The target was a YARHG domain-containing protein from Fibrobacter.

Target sequence, possibly a single domain: MLEKLSTVELSYEDLKSYSKDEKRILRNAIFAKHGYIFKSEDLKNYFGQFAWYAPKYSDINDQLNPIEKRNVGVLKILEE

Starting nanobody, numbered sequentially along the chain: QVQLQESGGGSVQAGGSLTLSCAASGYTFSDHNYGWFRQAPGKENEGVAAILYDGGSTTYADSVKGRFTISRDNAKDTVYLRMNSLKPEDTAIYYCASVEADFDEESPNKYWGQGTQVTVSS

Here is the predicted structure of the unmutated complex.
């Protein structure tokens, strides 16, 4: 899934089995991939468990590709 | 205060068409992403279609692909769902929803309309 967040336009069918909390995590995993420094303690703790997460930037919006921007938007509207 | 009001629901025979409208007020329409959701009796709410703030990025549930079209008109602050080739399985209350399009880590403020009934008879 982590690779697909940056490379595939995710559909409703791809995402419908995820809970609200899982969709929130998927949406923020896109930010984590780019080294976003989370403000929320739960996101810091969750992503801090992974060796691939290297917090580095306070703002990553200019680093998101068009697929990632679309997937953030789709995840936000579907996050129930 | 954000407000969403759906209209255009009704009864139609299978194979027929309807267009739903969602009029938005109380915020800058163009800064939001929009979705249509539906809930049939005894079933969970399901996403039907979404359109992002850029106007070109859309997604659809597989069950409605090729039959339904979501669109937005920023001049009228309105989102549309054009529904063709309607089936009895499409019978549900249809809800419009909106969310701010920003790229923030926090959960979005999501706003819902009150719903409009669509009934498709065989």
């Amino acid at each position: 899934m982590l690779e697909k967040l940056s490379t595939v336009e995710l559909s409703y069918e791809d995402l419908k089995s995820y809970s609200k909390d899982e969709k929130r995590i998927l949406r923020n995993a896109i930010f984590a991939k780019h080294g976003y420094i989370f403000k929320s303690e739960d996101l810091k703790n969750y992503f801090g468990q992974f060796a691939w997460y290297a917090p580095k930037y306070s703002d990553i919006n200019d680093q998101l590709n068009p697929i990632e921007k679309r997937n953030v938007g789709v995840l936000k509207i579907l996050e129930e | 205060q954000v407000q969403l009001q759906e209209s255009g629901g009704g009864s139609v025979q299978a194979g027929g068409s309807l267009t739903l409208s969602c009029a938005a007020s109380g915020y800058t329409f163009s800064d939001h992403n929009y979705g249509w959701f539906r809930q049939a009796p005894g079933k969970e709410n399901e996403g039907v279609a979404a359109i992002l703030y850029d106007g070109g990025s859309t997604t659809y549930a597989d069950s409605v692909k090729g039959r339904f079209t979501i669109s937005r008109d920023n001049a009228k602050d309105t989102v549309y769902l054009r529904m063709n080739s309607l089936k009895p399985e499409d019978t549900a209350i249809y809800y419009c929803a909106s969310v701010e399009a920003d790229f923030d880590e926090e959960s979005p403020n999501k706003y819902w309309g009150q719903g409009t009934q669509v009934t498709v008879s065989s």

Every structure and binding outcome below was a prediction from a modeled interface, not a measurement.

## Variant 1: E105P

In the starting design, which was the first reference, binder E105 in CDR3 lay against target Y36, F38, K39 and L43. It hydrogen-bonded to target Y36, K39 and S40, and through its backbone to R27 and N28. The E105P change seemed to do nothing to predicted binding.

Proline kept the backbone bond to target R27 and rested on F31 and Y36, while binder E106 picked up contacts with target K39. That rearrangement may have covered for the missing glutamate in this background. The mutation was not kept.

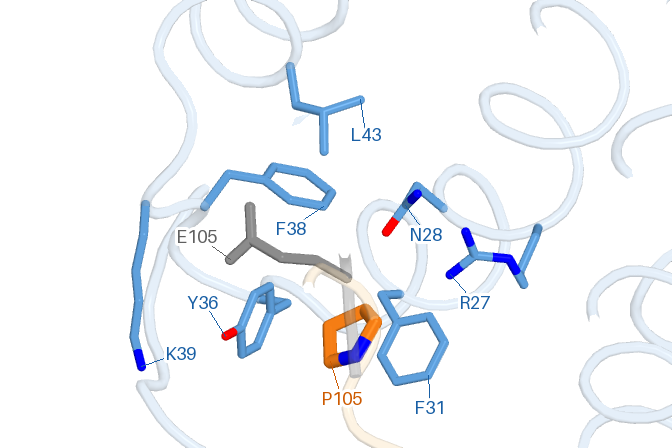
E105P, with the old side chain in gray, the new one in orange, and target R27, N28, F31, Y36, F38, K39 and L43 in blue. The close-ups each come from a single predicted structure, whose polar contacts are dashed; some don't hold up in repeat predictions, and the text doesn't count them.

## Variant 2: D102Y

Binder D102 in CDR3 held target K76 through a salt bridge and a backbone hydrogen bond. When D102Y was examined, modeled binding was essentially unaffected, and the reference stayed.

Tyrosine preserved only the backbone bond, while a new salt bridge appeared between binder E106 and target R24. Either the original charge pair contributed little, or the new one offset its loss.

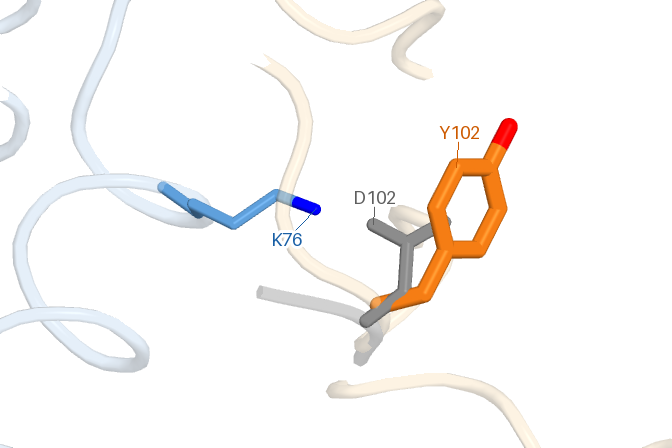
D102Y beside target K76.

## Variant 3: Y34R

Binder Y34 in CDR1 only grazed target I77. For Y34R, the model expected binding to fall, and the mutation was dropped.

Arginine made equally marginal contact, and the accompanying CDR3 shifts had also appeared harmlessly in variant 2, so the contacts did not explain the loss.

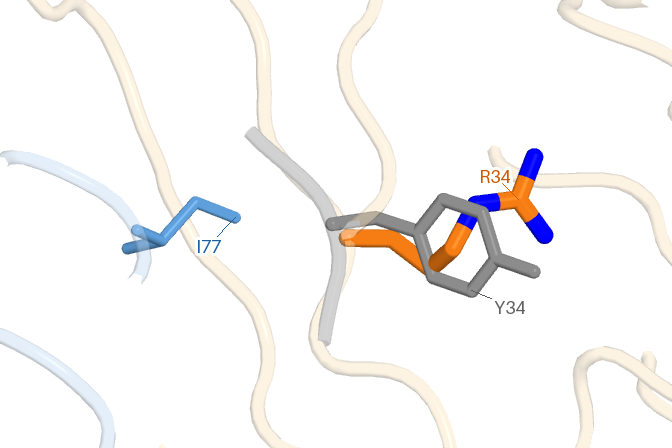
Y34R next to target I77.

## Variant 4: F103P and K110R

In CDR3, binder F103 packed against target N61, L64, K69 and V72, while binder K110 touched target I77 and hydrogen-bonded to its backbone. Together, F103P and K110R left the binder on par with the reference in predicted binding, and the pair was not adopted.

Arginine bonded to the backbone of target K76, I77 and E79 and formed a salt bridge with E80. Proline exchanged the phenylalanine's broad packing for contact with target F31. A gain at one site may have canceled a loss at the other.

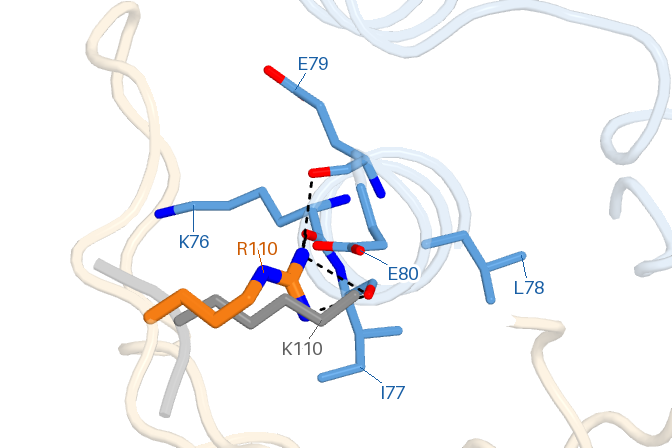
K110R with target K76, I77, L78, E79 and E80.

## Variant 5: F103P and E105P

This variant put prolines in place of binder F103, which covered the target patch around L64 and V72, and binder E105, which engaged the target's Y36 to S40 loop. Predicted affinity following F103P and E105P turned out lower, so both were discarded.

Binder P103 touched only target N61, and binder P105 sat on target F31 and Y36 without the glutamate's side-chain hydrogen bonds. Each mutation had been tolerated in another setting, but weakening both anchors while stiffening CDR3 was probably too much to absorb.

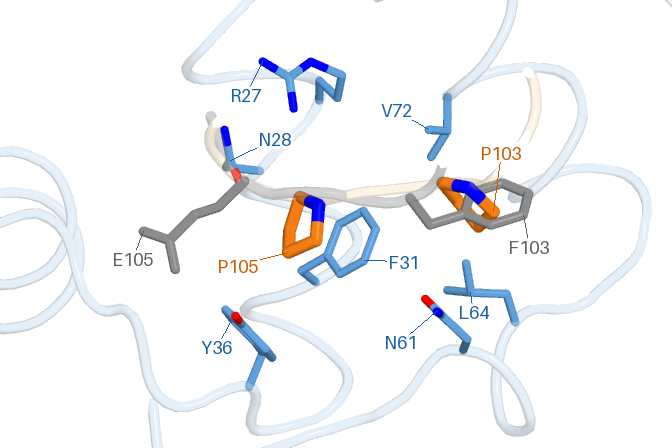
F103P and E105P among target R27, N28, F31, Y36, N61, L64 and V72.

## Variant 6: F103H and P108Q

F103H altered the binder ring lying on target N61, L64, K69 and V72, and P108Q replaced a CDR3 proline resting on target K76. The double change seemed to hurt in the model and was not retained.

Histidine reached target F31 and N61 but left the rest of the patch, and glutamine found no stable partner. Lost nonpolar packing was a plausible cause, although the blame could not be assigned to either mutation alone.

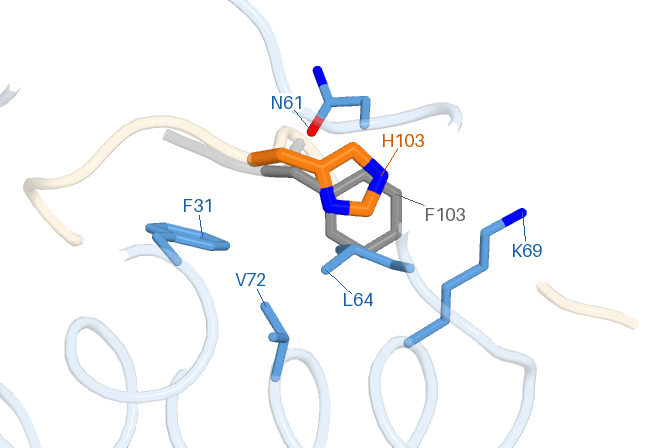
F103H with target F31, N61, L64, K69 and V72.

## Variant 7: K110R

Here K110R was examined alone, replacing the binder lysine that contacted only target I77. Predicted binding was enhanced, and this variant became the reference.

Arginine hydrogen-bonded to the backbone of target K76, I77 and E79 and leaned against E80. The end of a helix exposes backbone carbonyls, and arginine's broad guanidinium group can donate to several at once, which likely explained the gain. In hindsight, F103P had probably masked this benefit in variant 4.

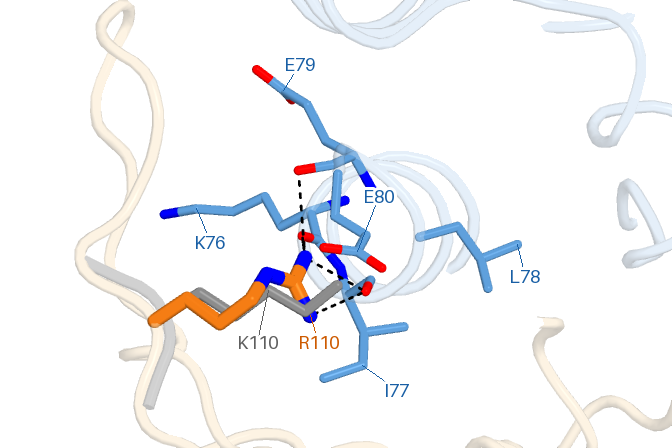
K110R alongside the target stretch from K76 to E80.

## Variant 8: E106L

In the new reference, binder E106 in CDR3 hydrogen-bonded to target S40 and, through its backbone, to R27. For E106L, the model expected binding to hold, and the reference was unchanged.

Leucine lost the bond to target S40 but retained the one to R27, while the salt bridge to target K76 passed from binder D102 to D104. The glutamate side chain therefore looked dispensable.

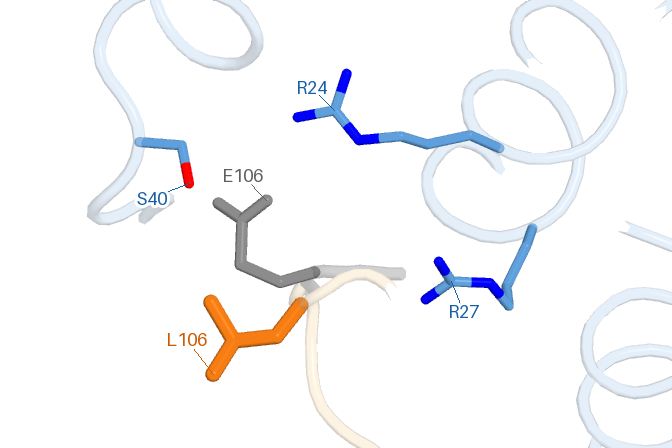
E106L near target R24, R27 and S40.

## Variant 9: Y34P and D102T

Binder Y34 sat at the fringe of target I77, and binder D102 paired with target K76. With Y34P and D102T, the binder was predicted to match the reference, and neither was carried forward.

Proline remained peripheral. Threonine hydrogen-bonded to target K76 through both side chain and backbone, and binder D104 again took over the salt bridge. CDR3 apparently had more than one way to satisfy that lysine.

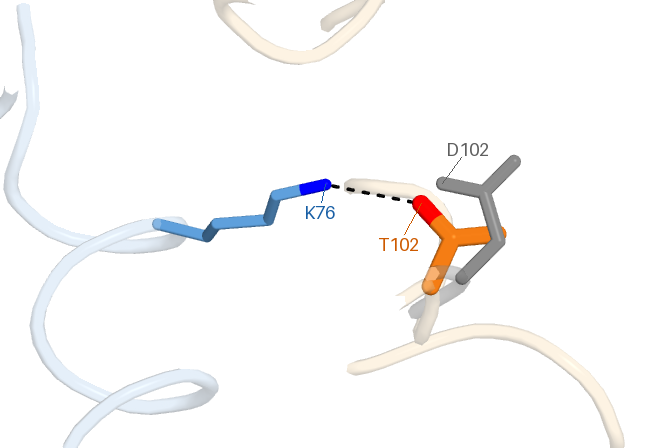
D102T beside target K76.

## Variant 10: L52R and V99T

Binder L52 in CDR2 lay on target R70, G73 and V74, and binder V99 in CDR3 met K76 and I77 further along the same target helix. Computed affinity following L52R and V99T turned out far lower, and the pair was rejected.

The model could not place the binder reliably, leaving no new contacts to read. Both mutations made a nonpolar contact polar, and one may have put a positive charge near target R70. Either could have disrupted packing on the helix.

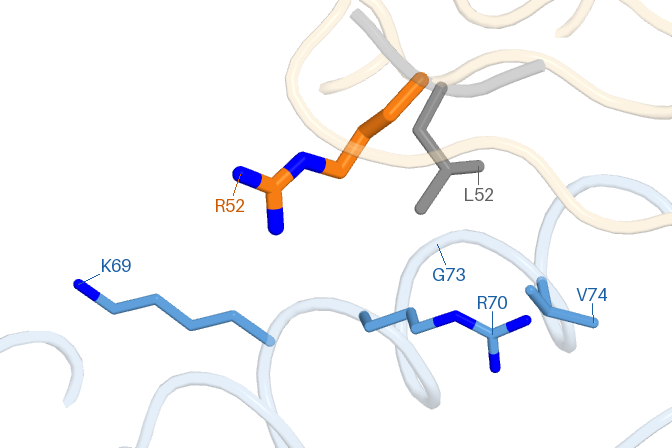
L52R with target K69, R70, G73 and V74.

## Variant 11: V99F and S107E

Within CDR3, binder V99 fitted against target K76 and I77, and binder S107 hydrogen-bonded to target E79. The V99F and S107E changes seemed to hurt predicted binding severely and were dropped.

Again, no trustworthy binding geometry emerged. Phenylalanine may have been too bulky for the valine's space, or glutamate may have been poorly placed near target E79. This variant and the previous one both altered binder V99, which cast suspicion on that site without isolating it.

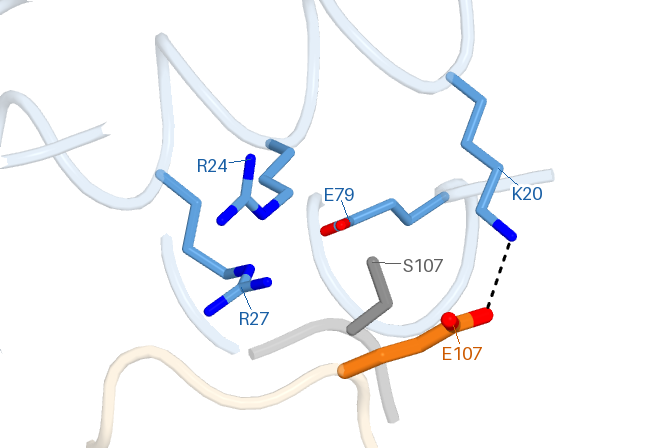
S107E with target K20, R24, R27 and E79.

## Variant 12: E105G

E105G removed the binder side chain that packed along target Y36, F38, K39 and L43 and hydrogen-bonded into that loop. Modeled binding was diminished, so the glutamate stayed.

Glycine merely brushed target R27. Binder E106 engaged target K39, as it had in variant 1, but glycine offered none of proline's substitute packing. The missing contacts, perhaps with added loop flexibility, likely accounted for the decline.

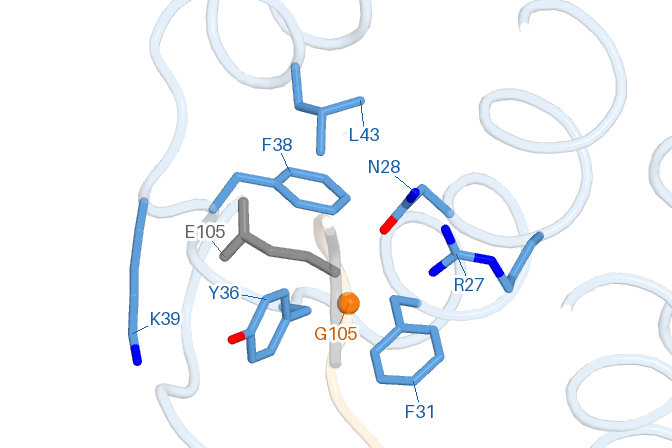
E105G amid target R27, N28, F31, Y36, F38, K39 and L43.

## Variant 13: E100P

Binder E100 in CDR3 made only glancing contact with target K76 in the reference. For E100P, binding was expected to hold steady, and the mutation was left out.

Proline made a backbone hydrogen bond to target K76, while binder D102 lost its salt bridge and binder F103 lost some packing. These shifts may have balanced, and the glutamate itself seemed to contribute little.

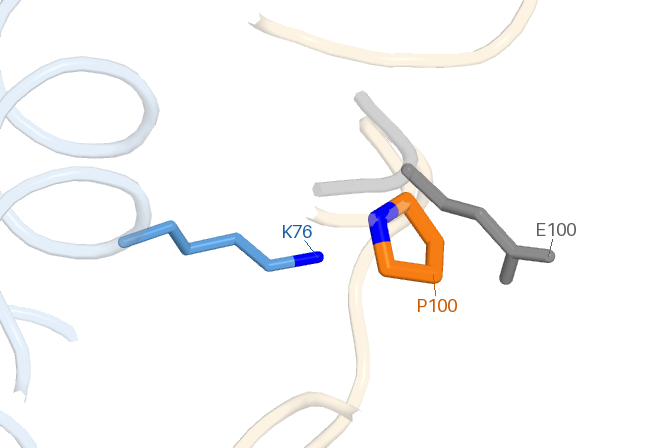
E100P next to target K76.

## Variant 14: E105P with R110 present

E105P was tried again, now in the reference carrying K110R, where binder E105 still held the target's Y36 to S40 loop and bonded to target R27 and N28. This time the binder was predicted to be inferior to the reference, and the mutation was rejected.

Proline again rested on target F31 and Y36, but binder positions 104, 105 and 106 all lost their backbone bonds to target R27, whereas position 105 had kept its bond in variant 1. That difference may have tipped the result, a reminder that tolerance in one background need not transfer to another.

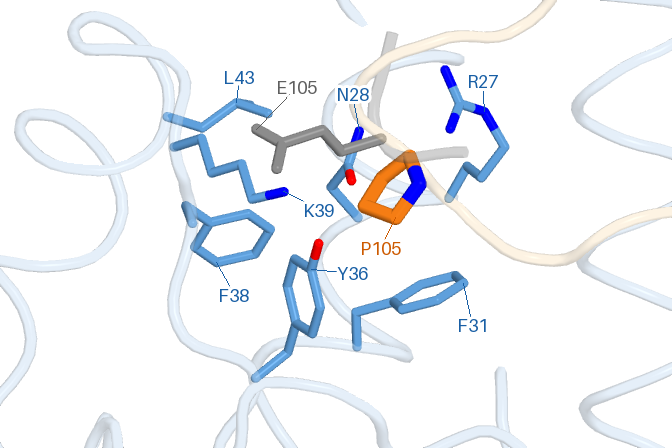
E105P with target R27, N28, F31, Y36, F38, K39 and L43.

## Variant 15: L52I and A101Y

Binder L52 covered target R70, G73 and V74, while binder A101 in CDR3 had no consistent partner. Predicted affinity following L52I and A101Y was about unchanged, and neither was kept.

Isoleucine gave up target R70 but stayed on G73 and V74, and tyrosine only skimmed target K69. A similarly sized aliphatic residue thus appeared adequate at binder position 52, and the added ring found little to grip.

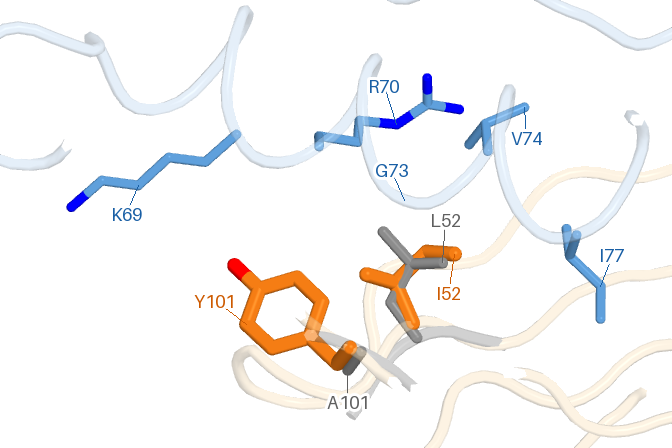
L52I and A101Y with target K69, R70, G73, V74 and I77.

## Variant 16: D104E and S107D

In CDR3, binder D104 made a backbone hydrogen bond to target R27, and binder S107 bonded to target E79. The D104E and S107D changes seemed to help predicted binding, and both joined K110R in the reference.

Binder E104 kept the bond to target R27 and added a backbone bond to K76. Binder D107 formed salt bridges with target R24 and R27, which plausibly outweighed its closeness to the like-charged target E79. Neither mutation was tested alone, so the credit belonged to the pair. The longer glutamate at 107 in variant 11 had come with V99F, preventing a clean comparison.

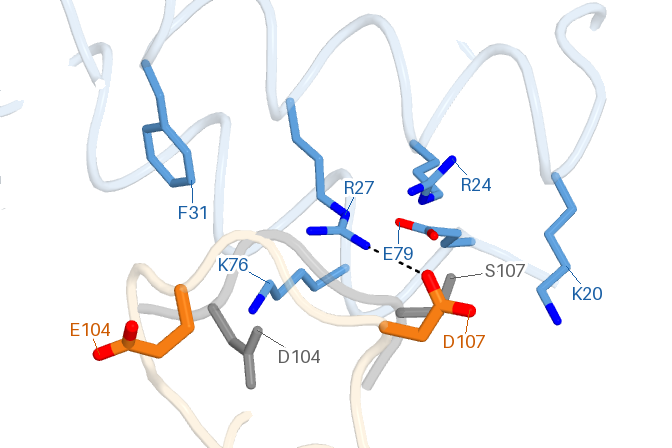
D104E and S107D among target K20, R24, R27, F31, K76 and E79.

## Variant 17: Y34H

Binder Y34 still lay just within reach of target I77. When Y34H was examined, computed binding was essentially unaffected, and the reference stood.

Histidine was just as peripheral, although binder V99 lost its contact with target K76. Together with variant 9, this suggested that tyrosine was not required and that the earlier penalty reflected something about arginine.

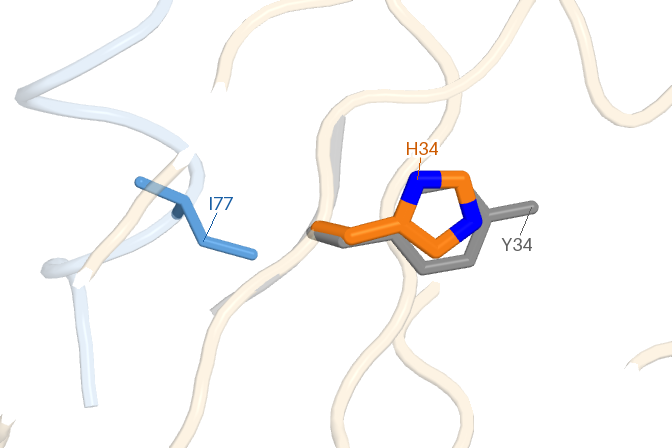
Y34H beside target I77.

## The final design and what the predictions favored

The best design carried D104E, S107D and K110R. It was predicted to bind far better than the starting nanobody, with moderate confidence in the modeled interface.

Final sequence: QVQLQESGGGSVQAGGSLTLSCAASGYTFSDHNYGWFRQAPGKENEGVAAILYDGGSTTYADSVKGRFTISRDNAKDTVYLRMNSLKPEDTAIYYCASVEADFEEEDPNRYWGQGTQVTVSS

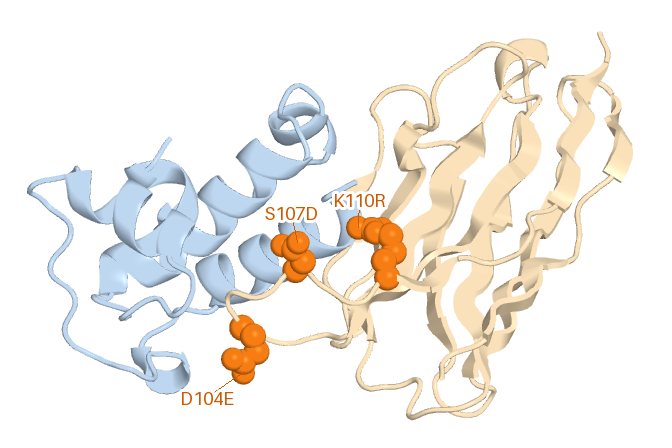
The final complex, with the target in pale blue, the binder in pale orange, and the side chains changed by D104E, S107D and K110R as orange spheres.

The predictions favored a binder whose CDR3 carried most of the interface. Arginine at binder position 110, bonding to the backbone at the end of the target's last helix, was the only individually isolated gain. Binder E104 and D107 were favored as a pair, facing target R24, R27 and K76. Binder position 105 was best left as glutamate for the target's Y36 to S40 loop, and 103 appeared to prefer phenylalanine for the patch around target L64 and V72. Along the target helix from R70 to I77, paired mutations pointed to modest aliphatic side chains on the binder: leucine or isoleucine at 52 and valine at 99.

Binder positions 100, 101, 102 and 106 tolerated the substitutions tried, without benefit. The predictions argued against arginine at 34 and glycine or proline at 105. With less certainty about the individual culprits, they also argued against giving up binder F103 or P108, putting a positive charge at 52, or placing a polar or bulky side chain at 99.